Fitting a minibinder to a greasy, charged site on a metallopeptidase

The site on this zinicin-like metallopeptidase from Bacillaceae posed a mixed chemical problem. Aromatic and aliphatic side chains, which favor burial, lay close to carboxylates, which are costly to bury without a polar partner. A 74-residue helical minibinder had to accommodate both.

Target sequence: MKQIFAFENIEDYEKYQNIIERFNEKLKNYQVELERNYALRDLPKAIVWTTEELATTVFSNVPIPAYINKNIMYITPDIYDWRNFFNQPLKGLQLPKIKAFYENLSENHLFTIVAHELTHHSDLFVDEFDGEREDSIWFEEGMCDYLSRKLTLSDREFHKIQKLNRNW

Starting binder: MNREYLLLMYVKFKIKYKALAKIMTPEDRKKVEKMLEEVKELLEKDLDEAEKAMKKLLVVVYDIMEKNGDIRPI

A model of the two together, with the target as the first chain:
Amino acid sequence: MKQIFAFENIEDYEKYQNIIERFNEKLKNYQVELERNYALRDLPKAIVWTTEELATTVFSNVPIPAYINKNIMYITPDIYDWRNFFNQPLKGLQLPKIKAFYENLSENHLFTIVAHELTHHSDLFVDEFDGEREDSIWFEEGMCDYLSRKLTLSDREFHKIQKLNRNW
Amino acid sequence: MNREYLLLMYVKFKIKYKALAKIMTPEDRKKVEKMLEEVKELLEKDLDEAEKAMKKLLVVVYDIMEKNGDIRPI
């Protein structure tokens, strides 16, 4: 999988260099796990590390700062943009624990978003539901969420997100 | 029972909807809003029916994303 850095200036690249390096190390480790135990078939052609602005205005008009387009992953590494992204839709809702979780979203929990998308490349989601599109999609999304969280978070971090759901 | 999965999926749908609403047609927005409200009500009454409703909602979201250039938001 090729690494592409799409920033308008060197200062932006330098700002994100350390988090990108940590995410690439985690991604390499997760890829090995999927190859060994979850029948990973292939990879996205590339990952493009970019700003929220470039992702949502130049590379597409989709107003989410991460997506897959033509087998290329686009993502911003900016944790503050992600915290804002998750929290804005929750304004006016009485969900104080969920709001606090997203306001303080950890780097490791952000990584589970990237790990989730790589998990879709595992062959464990081959059409076991034969013609039942709703069930096939539901199972695959559920498994991508579960595996990305279970395999990339510490036990403490994993239980934190599980406890959040219980207190909805 | 998978209550924790259903609650997490509901929150994900709500976040994705709020983000994607501005690129949806008015018809698609009305459809998704109605389905989200139905899921919310069912989560408090009948988890099996909530799960069925969420499976349908997930397909609708996939169809909307396909209409908008086959881009899958993370």
């Amino acid at each position: 999988m090729k690494q592409i850095f799409a920033f308008e200036n060197i200062e932006d690249y330098e700002k994100y260099q350390n988090i990108i390096e940590r995410f690439n190390e985690k991604l390499k480790n997760y890829q090995v796990e999927l190859e060994r135990n979850y029948a990973l078939r292939d990879l996205p052609k590339a990952i493009v590390w970019t700003t929220e602005e470039l992702a949502t205005t130049v590379f597409s008009n989709v107003p989410i700062p991460a997506y897959i387009n033509k087998n290329i992953m686009y993502i911003t590494p900016d944790i503050y943009d992600w915290r804002n992204f998750f929290n804005q839709p929750l304004k006016g809702l009485q969900l104080p624990k969920i709001k606090a979780f997203y306001e303080n979203l950890s780097e490791n929990h952000l990584f589970t978003i990237v790990a989730h998308e790589l998990t879709h490349h595992s062959d464990l989601f081959v059409d076991e539901f034969d013609g039942e599109r709703e069930d096939s999609i539901w199972f695959e999304e559920g498994m991508c969420d579960y595996l990305s969280r279970k395999l990339t978070l510490s036990d403490r971090e994993f239980h934190k997100i599980q406890k959040l759901n219980r207190n909805w | 029972m998978n209550r924790e999965y259903l609650l997490l999926m509901y929150v994900k749908f709500k976040i994705k909807y709020k983000a994607l609403a501005k690129i949806m047609t008015p018809e698609d927005r009305k459809k998704v809003e109605k389905m989200l409200e139905e899921v919310k009500e069912l989560l408090e009454k009948d988890l099996d029916e909530a799960e069925k409703a969420m499976k349908k909602l997930l397909v609708v979201v996939y169809d909307i994303m396909e209409k908008n250039g086959d881009i899958r938001p993370i």

Every structure and outcome here came from a model's prediction of the interface, and none from an experiment. Each mutant was built on the current lead, initially the starting binder, and compared with it.

1. Lysine 18 to tryptophan, with arginine 72 to asparagine, left the calculation indifferent. Trp18 added the target's Phe85 and Gln88 to an existing contact with Pro89. Asn72 kept a backbone hydrogen bond to target Ile68 but gave up the Glu117 salt bridge and His120 packing. Gain and loss may have cancelled, and neither substitution was kept.

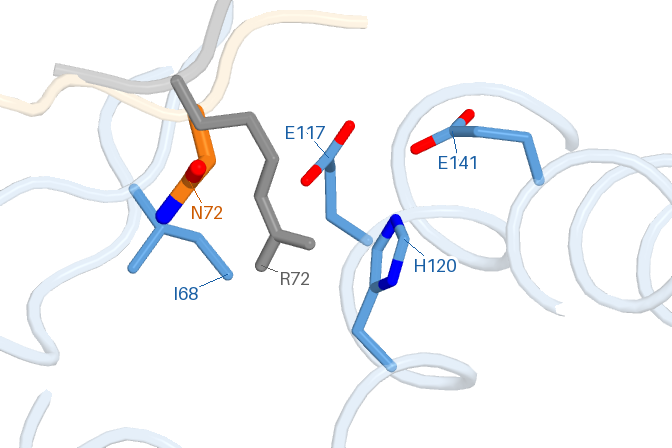
Arginine 72 to asparagine near target Ile68, Glu117 and His120, with the old side chain gray, the new one orange and the target blue. Only one of the repeated predictions is pictured each time, with dashes for its possible hydrogen bonds; a bond that most other predictions lack is treated as absent in the text.

2. Tyrosine 10 to phenylalanine and lysine 55 to threonine were disfavored by the calculation. Tyr10 had rested on the target's Trp168, while Lys55 had paired with Asp135 and lain against Trp138. The mutant could not be placed reliably, so there were no new contacts to interpret.

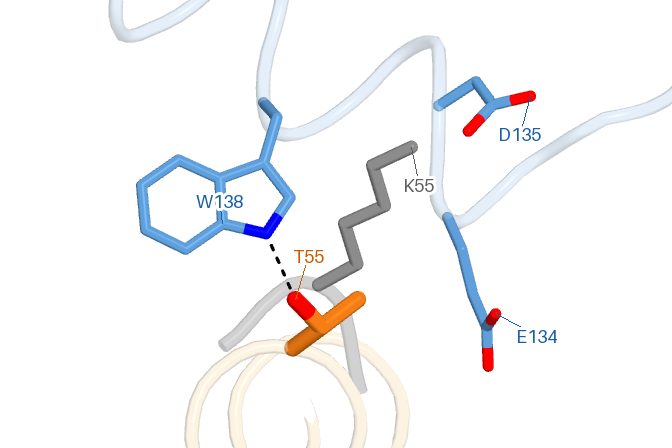
Lysine 55 to threonine, with target Glu134, Asp135 and Trp138.

3. The calculation favored glutamate 4 to glycine with alanine 19 to glycine, and this became the current lead. Gly4 still hydrogen-bonded to the target's Asn165, backbone to backbone. Ala19 had packed against target Ile64 and Phe85, whereas Gly19 only grazed the Val62–Ile64 loop. Binder Lys18 and Lys22 gained contacts on that loop, so removing bulk may have let the first helix resettle.

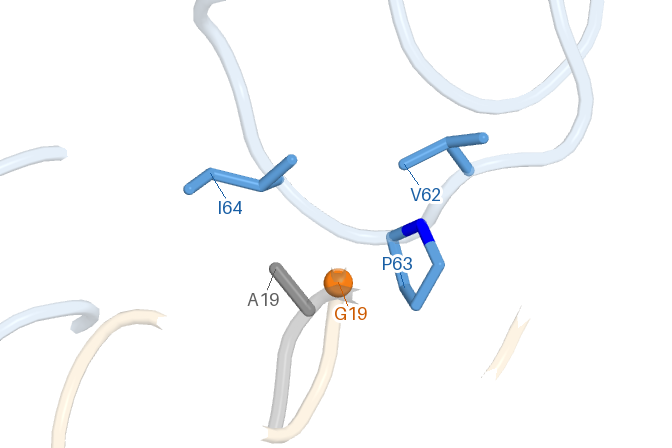
Alanine 19 to glycine beside target Val62, Pro63 and Ile64, with the old binder laid onto the new pose.

4. Lysine 14 to isoleucine plus isoleucine 15 to phenylalanine was favored, and both were carried forward. Ile14 packed on the target's Pro89, which the lysine had scarcely reached. Phe15 retained target Phe86, Leu90 and Tyr102 and exchanged Phe85 for Pro89. Both side chains plausibly suited this hydrophobic patch, though their contributions could not be separated.

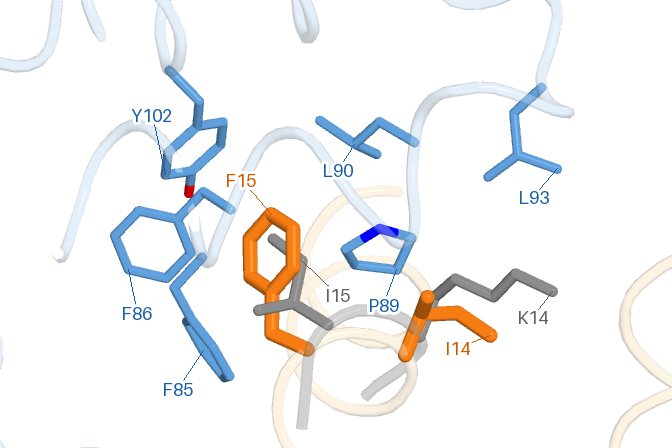
Isoleucine 15 to phenylalanine and lysine 14 to isoleucine, with target Phe85, Phe86, Pro89, Leu90 and Tyr102.

5. Valine 11 to methionine and glutamate 51 to isoleucine were strongly disfavored. Position 11 left the target's Ile98 for Phe86, Pro89, Leu90 and Tyr102, while binder Phe15 lost Leu90. Ile51 packed on target Trp138 as the glutamate had. The longer methionine may have intruded on space Phe15 was already using.

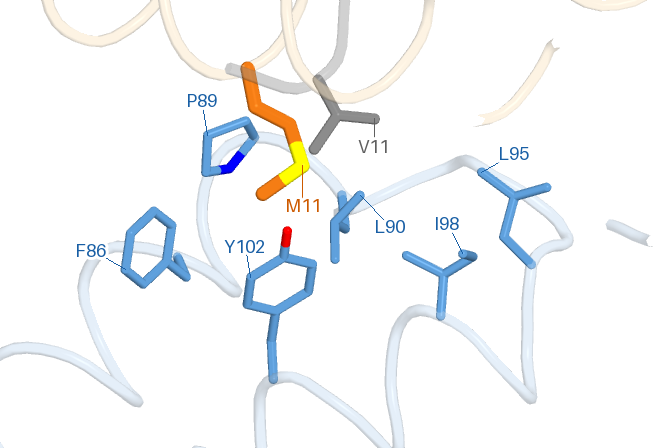
Valine 11 to methionine among target Phe86, Pro89, Leu90, Ile98 and Tyr102.

6. With leucine 8 to methionine and lysine 18 to valine, the mutant was favored and took over as the current lead. Met8 kept the target's Ile98 and traded Leu164 and Asn165 for Tyr102. Position 18 switched from target Pro63 to Pro89, and binder Phe15 gained Phe85. The pair seemed to consolidate the nonpolar packing around Phe15.

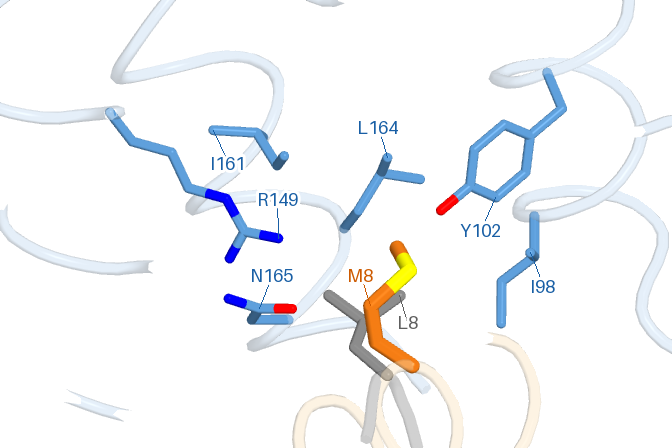
Leucine 8 to methionine, with target Ile98, Tyr102, Leu164 and Asn165.

7. Arginine 3 to lysine with methionine 54 to alanine was neither favored nor disfavored, so the current lead stood. Lys3 settled on the target's Trp168, which the arginine had only brushed. Ala54 still reached target Trp138, although binder Glu51 lost hold of that ring. A long side chain at position 54 appeared dispensable.

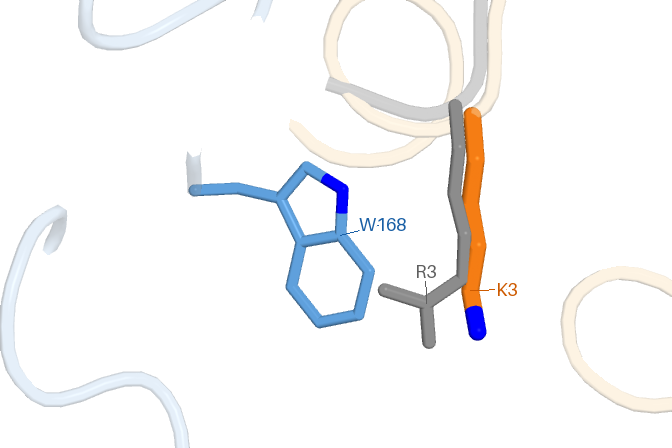
Arginine 3 to lysine beside target Trp168.

8. The calculation strongly disfavored methionine 8 to lysine combined with isoleucine 74 to threonine. Lys8 abandoned the target's Ile98 and Tyr102 for a salt bridge with Asp145, close to the like charge of Arg149. At the binder's C-terminus, Ile74 had hydrogen-bonded through its backbone to target Ala66 and packed against Tyr67, Ile68, Met73, Ile113 and Glu117. Thr74 kept only Glu117. A new ion pair apparently could not repay so much lost hydrophobic contact.

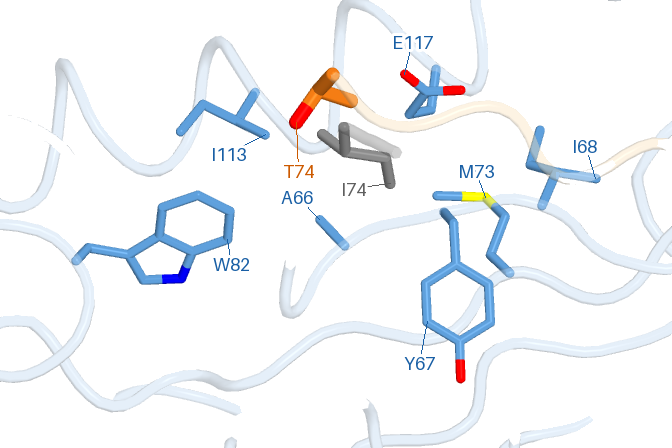
Isoleucine 74 to threonine, with target Ala66, Tyr67, Ile68, Met73, Ile113 and Glu117.

9. Lysine 56 to glutamine and tyrosine 62 to aspartate were disfavored. Position 56 remained at the fringe. Tyr62 had packed on the target's Ile137 and Glu141, hydrogen-bonding to the latter. Asp62 kept Ile137, lost Glu141 and paired with Arg133, while binder Glu66 lost its own bridge to that arginine. The aspartate probably just displaced one salt bridge at the cost of the tyrosine's contacts.

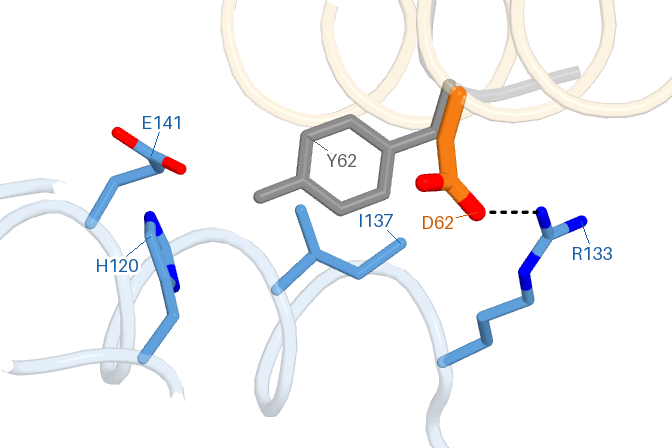
Tyrosine 62 to aspartate, with target Arg133, Ile137 and Glu141.

10. Lysine 55 to leucine, alongside arginine 72 to histidine, was heavily disfavored. Leu55 packed on the target's Glu134 and Trp138 but could not pair with Asp135. His72 kept just the backbone bond to target Ile68, losing salt bridges to Glu117 and Glu141 and a hydrogen bond to His120. Removing two cations from an acidic surface was a likely cause, though the first mutant had tolerated losing Arg72.

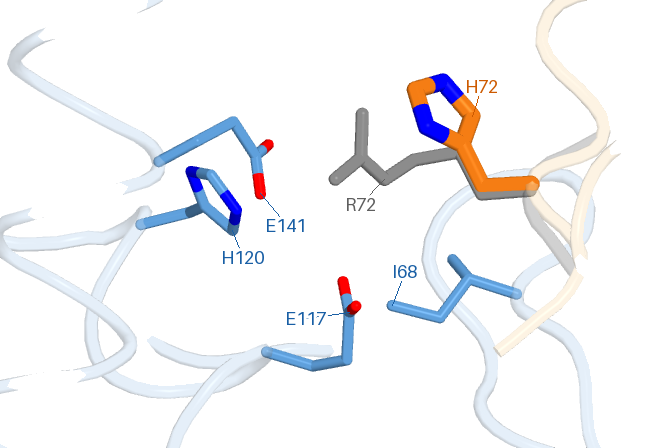
Arginine 72 to histidine, with target Ile68, Glu117, His120 and Glu141.

11. Lysine 55 to valine and aspartate 70 to phenylalanine were strongly disfavored by the calculation. Val55 touched the target's Glu134 and Trp138 without the Asp135 salt bridge. Phe70, like the aspartate, made little contact, and neighboring Ile71 lost target Val62. Every replacement of Lys55 had now fared poorly, suggesting that its charge mattered, although none was tested alone.

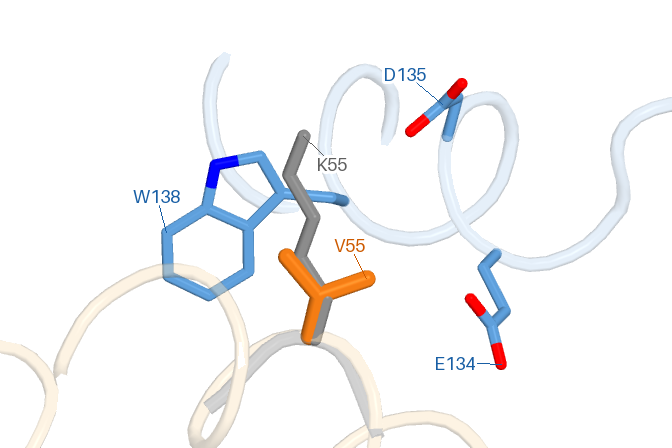
Lysine 55 to valine, with target Glu134, Asp135 and Trp138.

12. Methionine 9 to glutamine with proline 73 to valine made no real difference and was not retained. Gln9 lay on the target's Trp138 as the methionine had. Val73 made firmer contact with target Ile64 than the proline, but binder Ile74 lost Met73 and its backbone bond to Ala66, perhaps an even trade.

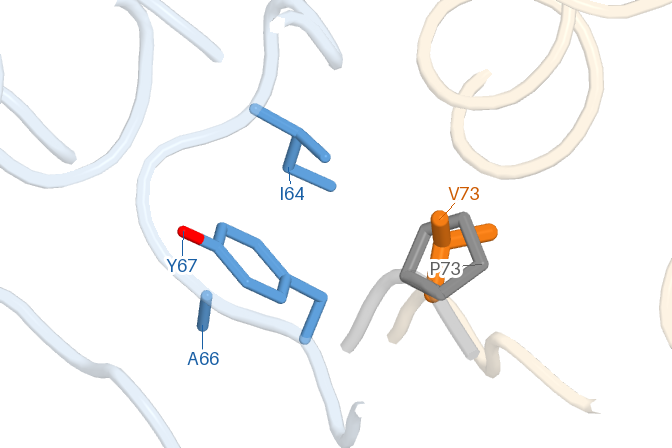
Proline 73 to valine near target Ile64, Ala66 and Tyr67.

13. The calculation was indifferent to leucine 7 to glutamate with valine 59 to alanine, leaving the current lead in place. Glu7 kept the target's Leu95 and let go of Trp168, while Ala59 drew back from Glu134. These lost contacts seemed to carry little weight.

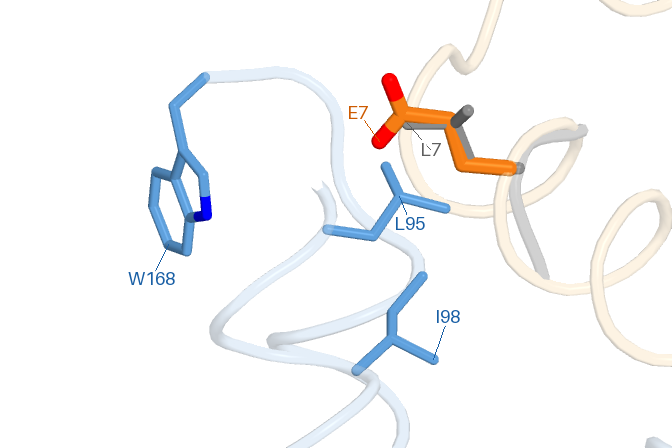
Leucine 7 to glutamate, with target Leu95, Ile98 and Trp168.

14. Phenylalanine 15 to glutamine, together with proline 73 to valine, was disfavored. Gln15 hydrogen-bonded to the backbone of the target's Phe86 and still touched Tyr102, but lost Phe85, Pro89 and Leu90. Val73 again met target Ile64. Since that valine had been tolerated in mutant 12, the missing aromatic ring was the likelier cause.

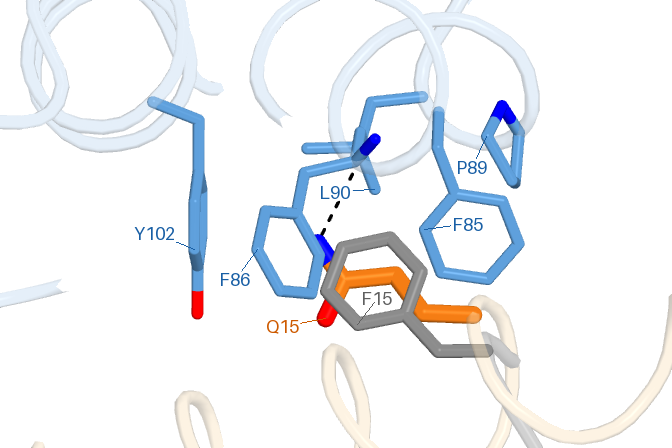
Phenylalanine 15 to glutamine among target Phe85, Phe86, Pro89, Leu90 and Tyr102.

15. Arginine 3 to lysine and valine 60 to threonine came out level with the current lead and were set aside. Lys3 again packed on the target's Trp168, with no evident benefit. Neither residue at position 60 had a steady contact with the target.

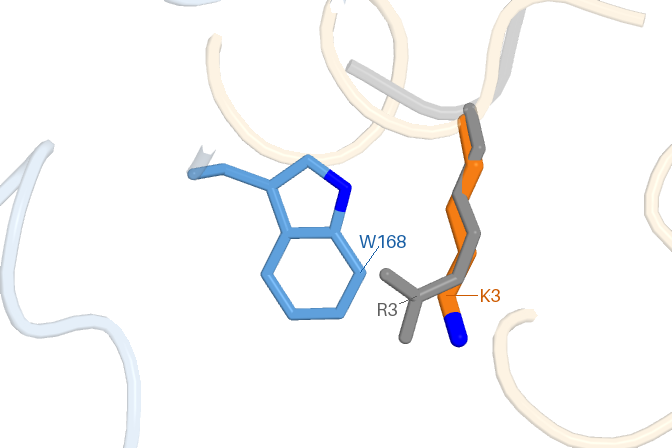
Arginine 3 to lysine next to target Trp168.

16. Methionine 8 to glutamine with glutamate 51 to phenylalanine was neither favored nor disfavored, and the current lead was kept. Gln8 left the target's Ile98 and Tyr102 to pack on Leu164 and hydrogen-bond to Asn165. Phe51 stayed against target Trp138 without the glutamate's hydrogen bond. Position 8 could apparently accept a neutral polar residue that found other partners.

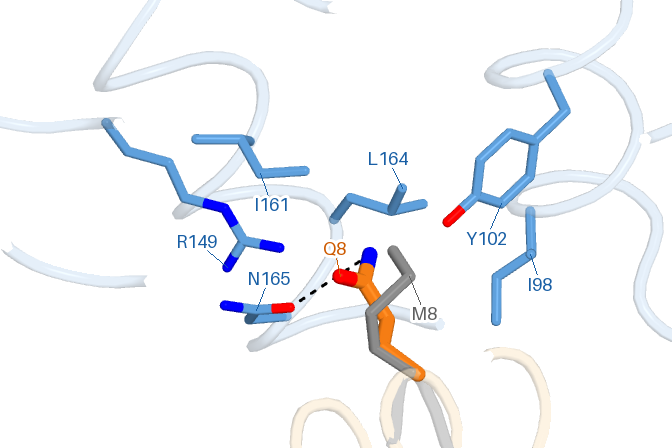
Methionine 8 to glutamine, with target Ile98, Tyr102, Leu164 and Asn165.

17. Phenylalanine 15 to asparagine and glutamate 51 to aspartate were strongly disfavored. Asn15 held only the target's Phe85 out of the whole hydrophobic patch, and binder Val18 lost Pro89. The shorter Asp51 hardly reached target Trp138. Either substitution could have contributed, but the result matched the earlier decline with a polar residue at position 15.

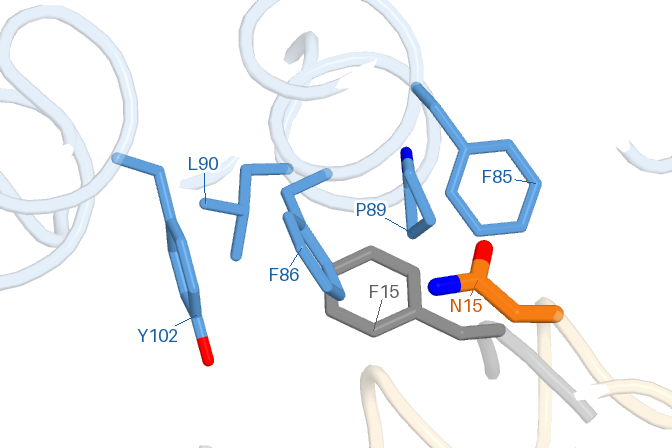
Phenylalanine 15 to asparagine, with target Phe85, Phe86, Pro89, Leu90 and Tyr102.

The best design overall was mutant 6, which carried Gly4, Met8, Ile14, Phe15, Val18 and Gly19. The calculation strongly favored it over the starting binder and predicted its interface with confidence.

Final binder: MNRGYLLMMYVKFIFKYVGLAKIMTPEDRKKVEKMLEEVKELLEKDLDEAEKAMKKLLVVVYDIMEKNGDIRPI

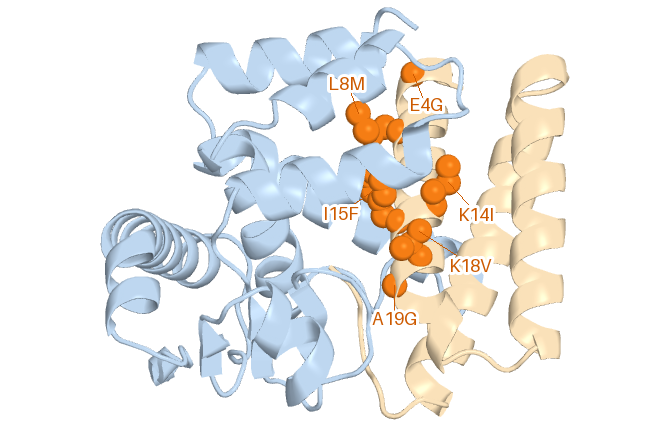
The final complex, with the target pale blue, the binder pale orange and side chains that differ from the start as orange spheres.

Because substitutions came in pairs, the lessons for single positions remained inferences. On the first helix, the predictions favored an aromatic ring at binder position 15, set among the target's Phe85, Phe86, Pro89, Leu90 and Tyr102. Around it they favored compact nonpolar residues at 11, 14 and 18, an uncharged residue at 8, and glycines at 4 and 19.

On the third helix, they favored keeping Lys55 against target Asp135 and Trp138, and Tyr62 against Ile137 and Glu141. In the tail, they favored hydrophobic Ile74 beside target Tyr67, Met73 and Ile113, with weaker support for Arg72 near Glu117 and Glu141. Binder positions 3, 7, 9, 54, 59, 60 and 73 tolerated the changes tried. The things to avoid were polar residues at 15 or 74, extra length at 11, loss of the positive charge at 55, and new salt bridges bought at the expense of existing packing.